Substitutions in a minibinder against a bacterial DNA methyltransferase of alkylation repair

The site posed a problem of mixed chemistry: a binder had to cover exposed leucine, proline and phenylalanine side chains while accommodating the charged, largely acidic residues around them. The target was methylated-DNA--protein-cysteine methyltransferase from Acetobacteraceae, and the binder was a helical protein of 82 residues. All structures and all effects on binding described here came from computation, and none from experiment.

Target sequence: MPQLSLLTPLGEITVSEEDGAIVALDWGRGRDQTETTLLRRARDQLQDYFDGTRTAFDLPLAPHGTPFQRRVWEALRAIPHGETRSYAEVARAVGCRAARAIGQANGANPIPILIPCHRVVAADGSLGGYSGGEGEATKRFLLDHERTAPAVPTLFTAALPGAQPRNRAR

Starting binder: SPREGRGGRERREEERREEQERIDGVRAPKYIAMLVEFLKRNDVPKEVKEAMARRFKQLAEVAEKQNKDYSEEEKEFLKLVQ

Predicted complex (target, then binder):
């Protein structure tokens, strides 16, 4: 199975290809390095993402999982860069009544970053855990990066009723 | 291009590896600056910072292998991580 490693602010990561689609993103350097056309595209897009010049990926993904897991992961791909959804919102999007089941499928994501499981948070804004990298620290880094990336105008967050005014765009 | 066949594949693989190491060396200072800024902007709990320390160490090790000069602030940060 072809794979290619790249340096990121989160350390080295490795992307793997099968049958012309990305099937995995793993934390750490892989043993083998193969520069297929698809894996070079994935590396370039991930580098652009961390550079702040790319906010959406254009890559064929084929994550292995149950039909339910794949429905969840497809719903995650619809969450825009710099936005978040609650576990309950994702549950509604896939026709599931149990937010806990969304959390389990979210944590089983084999292609983190490209399938943006880090964009799913608890309703109170707490992170709710993260199974990749260094756990919540990795999730917090990715969310902070997406809020501060300069390449795409971020939506201006309006002050909530009863909330403390925030002085600047977020 | 018709070339003498012995070692041609090995030379191309070595050239790609060397180019990738050069690219990584160019990118590492930017990534260290991103980590430094992340830590400044965020009130990250101590246990979360400790969990991240291994990632900072890995990045610093790759950057040092590229023999790249860093700013004084970045050098001070790299010492704290190591």
């Amino acid at each position: 199975m072809p794979q290619l490693s790249l340096l990121t602010p989160l350390g080295e990561i490795t992307v793997s290809e099968e049958d012309g689609a990305i099937v995995a993103l793993d934390w750490g350097r892989g043993r083998d390095q193969t520069e297929t056309t698809l894996l070079r595209r994935a590396r370039d897009q991930l580098q652009d993402y961390f550079d702040g010049t790319r906010t959406a990926f254009d890559l064929p993904l084929a994550p292995h999982g149950t039909p339910f897991q794949r429905r969840v992961w497809e719903a995650l791909r619809a969450i825009p860069h710099g936005e978040t959804r609650s576990y309950a919102e994702v549950a509604r999007a896939v026709g599931c009544r149990a937010a806990r089941a969304i959390g389990q499928a979210n944590g089983a994501n084999p292609i983190p970053i490209l399938i943006p499981c880090h964009r799913v948070v608890a309703a109170d804004g707490s992170l709710g855990g993260y199974s990749g990298g260094e756990g919540e620290a990795t999730k917090r880094f990715l969310l902070d990066h997406e809020r501060t990336a300069p390449a795409v105008p971020t939506l201006f967050t309006a002050a909530l009723p009863g909330a403390q005014p925030r002085n600047r765009a977020r | 291009s018709p070339r003498e066949g012995r070692g041609g594949r090995e030379r191309r693989e070595e050239e790609r590896r060397e180019e990738q190491e050069r690219i990584d060396g160019v990118r590492a200072p930017k990534y260290i600056a991103m980590l430094v800024e992340f830590l400044k902007r965020n009130d990250v709990p101590k246990e979360v910072k400790e969990a991240m320390a291994r990632r900072f160490k890995q990045l610093a090790e790759v950057a040092e292998k590229q023999n790249k000069d860093y700013s004084e602030e970045e050098k001070e940060f790299l010492k704290l991580v190591q």

In the starting model, the binder's first helix laid Tyr31 against target Leu7, Thr8, Pro9 and Phe50, and Phe38 against target Arg140, Phe141 and Asp144. Arg27 and Lys30 formed salt bridges with target Asp51, and Arg41 with target Asp144. The second helix brought Leu59 and Val62 to target Leu7. Each variant was made from, and compared with, the best design so far, called the reference. Residues not labelled as the target's belong to the binder.

1. Arg27Glu + Val48Thr gave a far poorer predicted binder. Arg27, in the first helix, had rested on target Gln47 and paired with target Asp51, whereas Glu27 held no steady contact. Thr48, in the second helix, sat closer to target Ala137 than valine had. Replacing a cation with an anion beside an aspartate was the likelier cause, although neither substitution was tested alone.

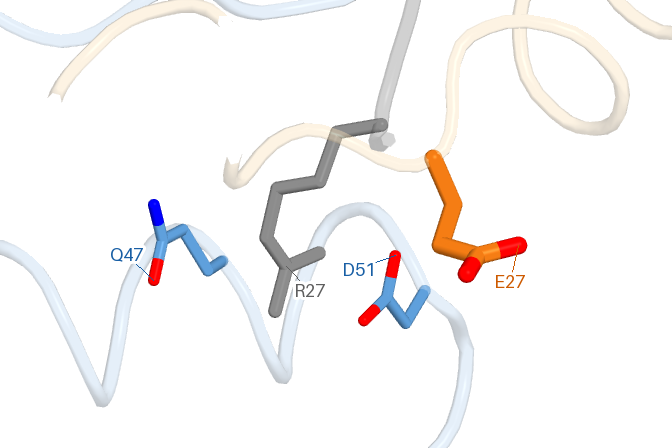
Arg27Glu with target Gln47 and Asp51, showing the old side chain in gray, the new one in orange and target residues in blue. Throughout, dashed lines are the polar contacts of just the one model drawn; the description keeps to bonds found in a majority of the models.

2. Asp43Glu was predicted to be very harmful. Asp43, in the loop after the first helix, had no steady target contact, yet lengthening it left the binder without a reliably modelled position. The contacts did not explain this.

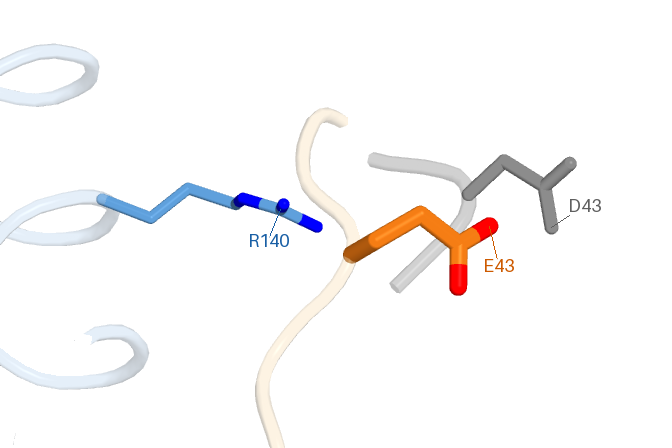
Asp43Glu with target Arg140, the variant overlaid on the earlier pose.

3. Phe38Glu made a much poorer predicted binder, for which no convincing complex emerged. The phenyl ring had lain against target Arg140, Phe141 and Asp144. Glutamate presumably gave up that nonpolar cover while bringing negative charge toward the aspartate.

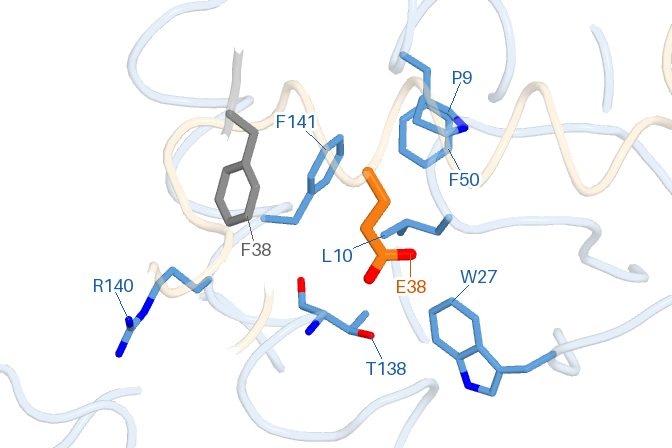
Phe38Glu overlaid on the earlier pose, with target residues including Pro9, Arg140 and Phe141.

4. Ala28Lys was predicted to be strongly harmful. Ala28, in the first helix, had only grazed target Leu7, and the lysine variant could not be placed with confidence. A long, charged side chain may have been hard to accommodate beside that leucine.

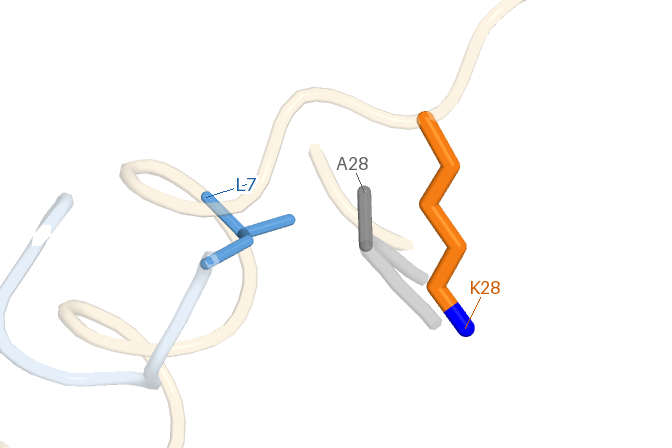
Ala28Lys with target Leu7, the variant overlaid on the earlier pose.

5. Gln58Leu was predicted to be harmless, with no real benefit. In the second helix, leucine packed against target Glu12, which glutamine had scarcely reached. A nonpolar contact with an acidic residue apparently offered little, and the starting design remained the reference.

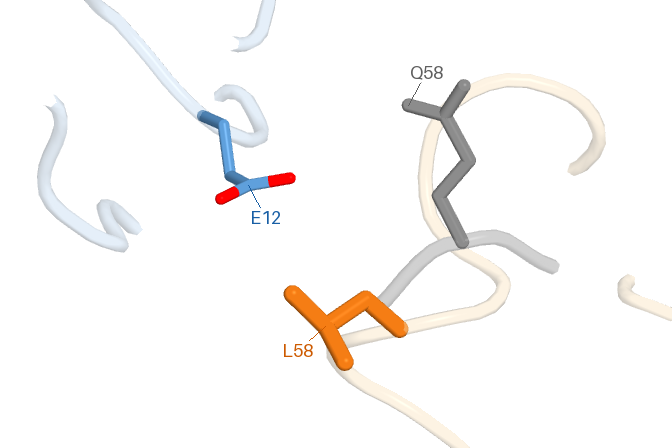
Gln58Leu with target Glu12, the old binder overlaid on the new pose.

6. Asp43Leu yielded a far poorer predicted binder. As with glutamate, no dependable pose was found, although the aspartate had no lasting target contact to lose. The two results suggested that Asp43 supported the binder's own loop, as aspartates often do by hydrogen bonding to nearby backbone.

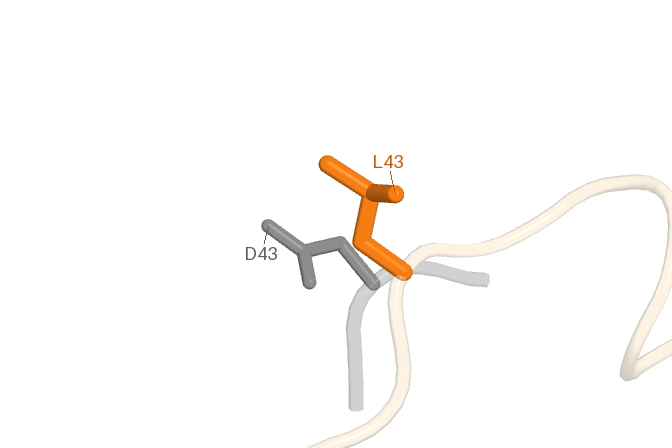
Asp43Leu overlaid on the earlier pose, with no target residue close enough to draw.

7. Arg16Glu + Met52Leu produced a better predicted binder and became the reference. Leu52, in the second helix, kept methionine's packing on target Ala137, and Gln58 gained a hydrogen bond to target Glu12. Arg16, in the first helix, had hardly touched target Glu35, while Glu16 put a like charge near it, normally a cost. Less flexible packing by leucine might have helped, but the credit could not be divided.

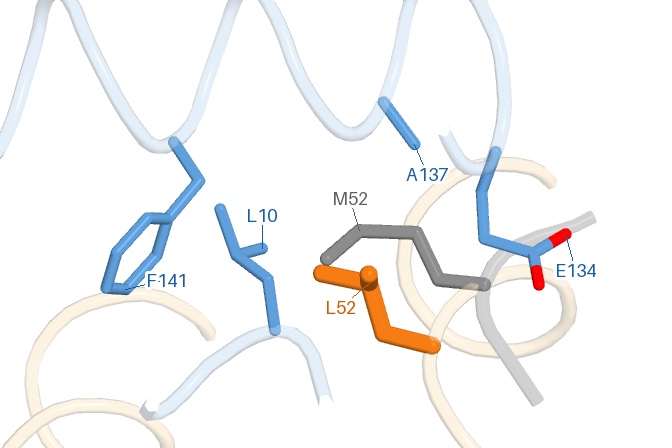
Met52Leu with target Leu10, Glu134, Ala137 and Phe141.

8. With Ala51Met, the binder was predicted to be much poorer. Ala51, in the second helix, had just brushed target Glu134 and Ala137, and methionine left the complex unresolved. The light contact may have marked a gap too narrow for a larger side chain.

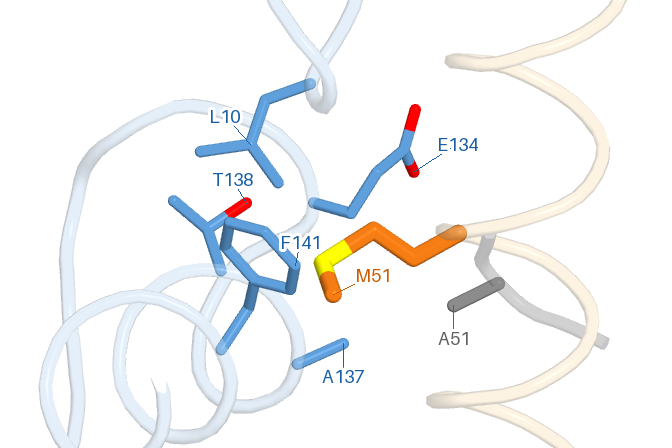
Ala51Met overlaid on the earlier pose, with target residues including Glu134, Ala137 and Thr138.

9. Phe38Thr + Leu52Ile was predicted to be harmful. Thr38 still met target Phe141 but no longer reached target Arg140 or Asp144, and Ile52 lost steady contact with target Ala137. Both new residues branch at the beta carbon, which suits helices less well, and either could have contributed.

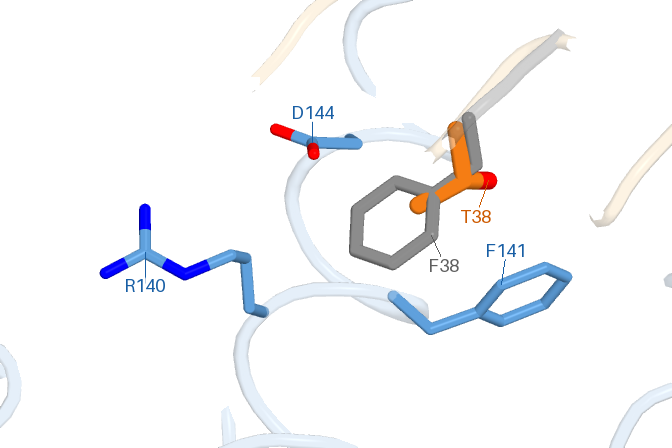
Phe38Thr with target Arg140, Phe141 and Asp144.

10. Ser71Glu gave a far better predicted binder and was carried forward. Neither serine nor glutamate at this third-helix position held a target contact. Elsewhere, Met34 gained packing on target Phe141 and Ala51 on target Glu134, while Leu52 left target Ala137. The effect seemed indirect, perhaps through the binder's own fold, and the contacts did not account for its size.

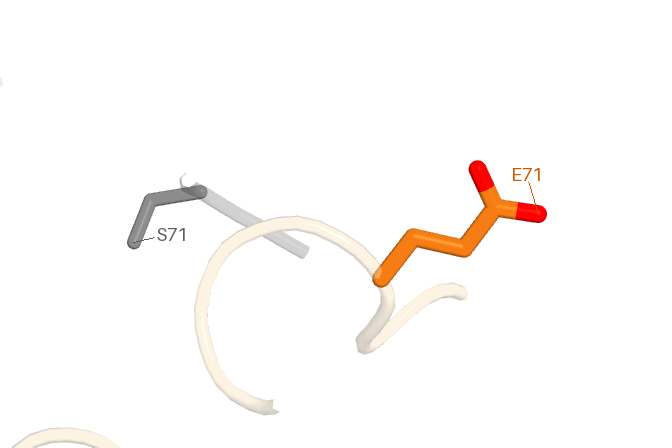
Ser71Glu, the old binder overlaid on the new pose, with no target residue close enough to draw.

11. Leu59Phe was predicted to be harmless but no improvement, so leucine stayed. The ring extended this second-helix contact from target Leu7 to target Thr8 and Pro9, while Met34 lost target Phe141. The position evidently tolerated a larger hydrophobe, with gain and loss perhaps cancelling.

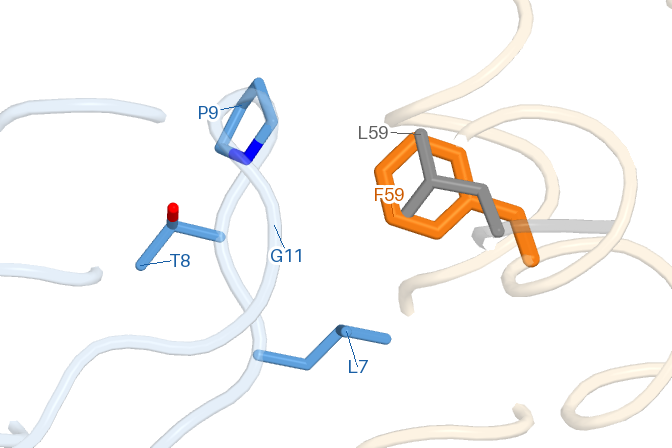
Leu59Phe with target Leu7, Thr8, Pro9 and Gly11.

12. Phe38Trp made a poorer predicted binder. Tryptophan kept phenylalanine's partners, reached target Ala137 and donated a hydrogen bond to target Asp144. However, Met34 lost its packing on target Phe141, and Arg41 on target Thr148. The larger ring seemed to gain its contacts at its neighbours' expense.

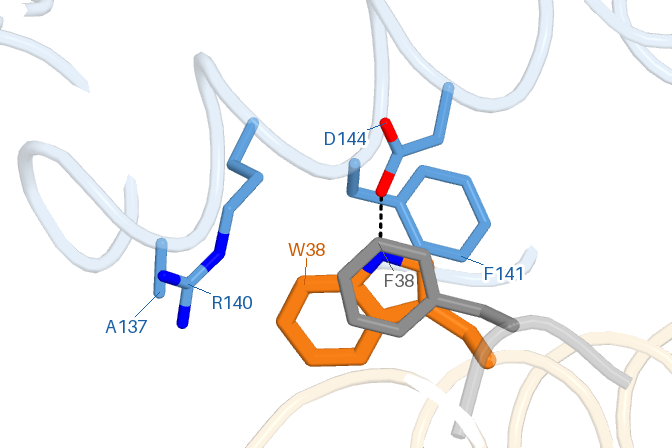
Phe38Trp with target Ala137, Arg140, Phe141 and Asp144.

13. Ala28Glu was predicted to be severely harmful. Like alanine, glutamate only skimmed target Leu7, but the interface shifted elsewhere. Pro45 and Leu52 met target Arg140 and Ala137, respectively, while Met34 and Arg41 lost packing and Asn42 lost its hydrogen bond to target Asp144. With both charges disfavored here, size or the cost of burying a charge seemed more important than its sign.

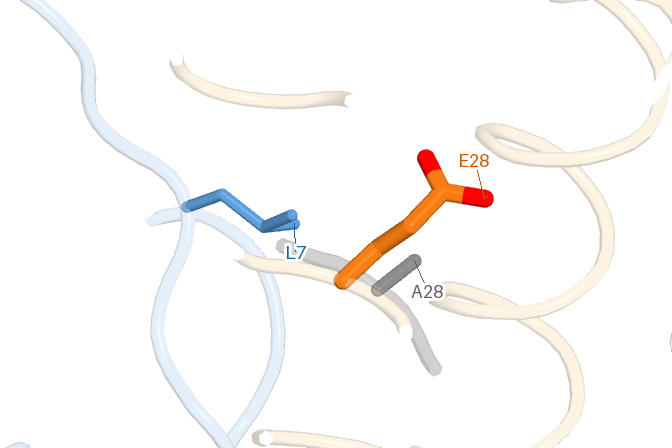
Ala28Glu with target Leu7.

14. A far poorer predicted binder resulted from Leu59Arg. Leucine had packed on target Leu7, and with arginine no trustworthy arrangement was obtained. Since phenylalanine had been tolerated, charge against a nonpolar patch was a likelier problem than bulk.

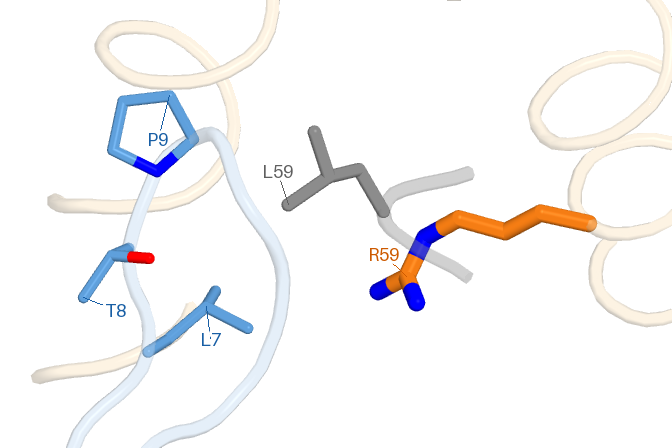
Leu59Arg with target Leu7, Thr8 and Pro9, the variant overlaid on the earlier pose.

15. Asp24Thr + Phe38Leu was predicted to be very harmful. Thr24, in the first helix, preserved aspartate's contact with target Leu7. Leu38 kept target Phe141 and Asp144 but lost target Arg140. Arg41 left target Thr148 and lay near the like charge of target Arg140, and the hydrogen bond from Asn42 to target Asp144 disappeared. This fitted a need for the phenyl ring's shape, though Thr24 may have shared responsibility.

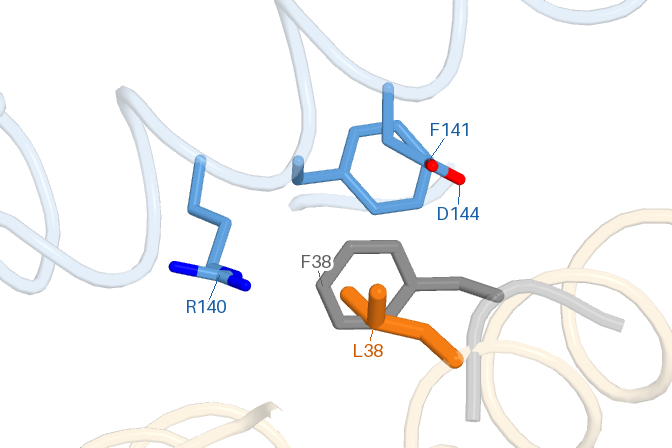
Phe38Leu with target Arg140, Phe141 and Asp144.

16. Ala28Phe was a poorer predicted binder. The ring packed on target Leu7, where alanine had made only glancing contact. It cost less than lysine or glutamate had, consistent with a nonpolar setting, but all three results suggested limited room.

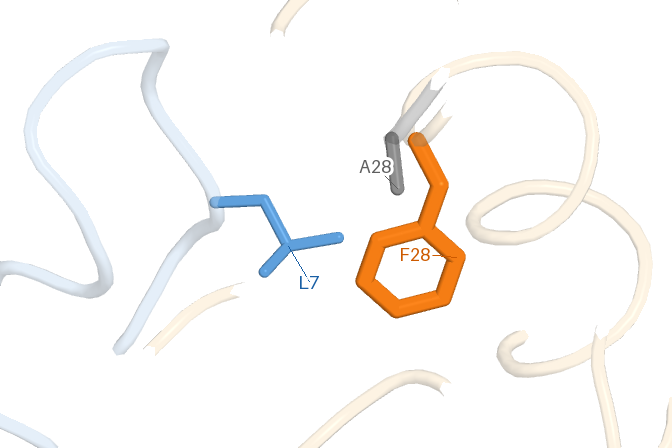
Ala28Phe with target Leu7.

17. Gln20Arg was predicted to be helpful and was kept. Gln20, in the first helix, had made only marginal contact with target Arg43 in the reference. Arginine instead lay against target Gln33 and Glu35 and formed a salt bridge with the latter. Glu16 also came to pack on target Glu35, and the new cation between neighbouring acids may have eased their repulsion.

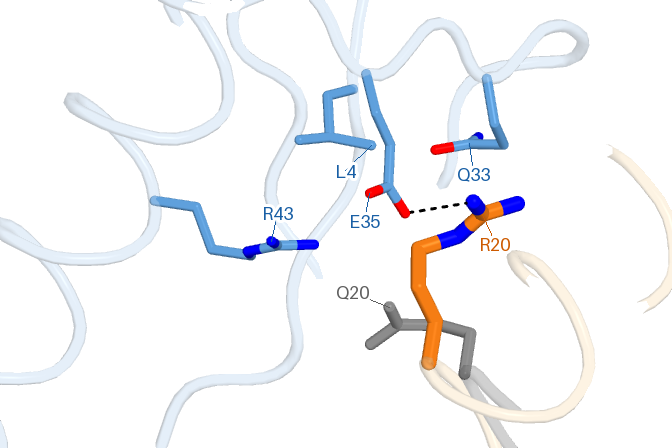
Gln20Arg with target Leu4, Gln33, Glu35 and Arg43.

The best design carried Arg16Glu + Gln20Arg + Met52Leu + Ser71Glu. It was a far better predicted binder than the starting design, and its interface was modelled with confidence.

Final binder: SPREGRGGRERREEEEREERERIDGVRAPKYIAMLVEFLKRNDVPKEVKEALARRFKQLAEVAEKQNKDYEEEEKEFLKLVQ

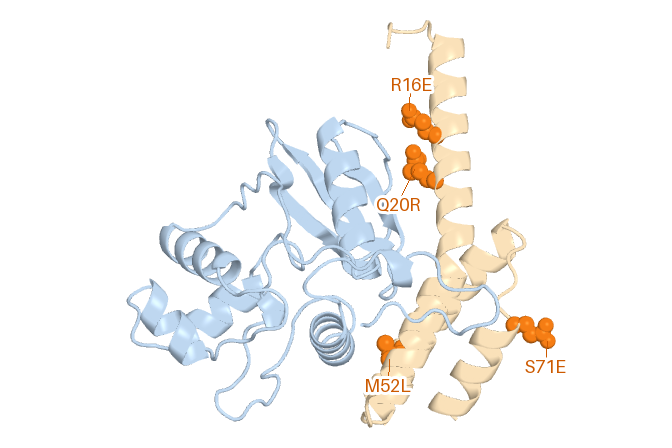
The final complex, with the target pale blue, the binder pale orange and side chains that differ from the start as orange spheres.

For this target, the predictions favor a nonpolar core that fits closely. Tyr31, Met34, Leu35, Leu59 and Val62 together cover target Leu7, Pro9 and Phe141, and Tyr31 also hydrogen bonds to the backbone of target Leu7. Of these positions only 59 was varied, and it accepts leucine or phenylalanine but not arginine. Position 38 does best as phenylalanine, spanning target Arg140, Phe141 and Asp144.

Around that core, the models favor cations facing the target's acids: Arg20 at target Glu35, Arg27 and Lys30 at target Asp51, Arg41 at target Asp144, and Arg54 and Arg55 at target Glu134. They also favor Asp43 and Glu71, although neither holds a steady target contact, and Glu16 with Leu52 as a pair. The changes they disfavor are enlarging Ala28 or Ala51, replacing Phe38 or Asp43, putting charge at 59, and probably reversing the charge at 27.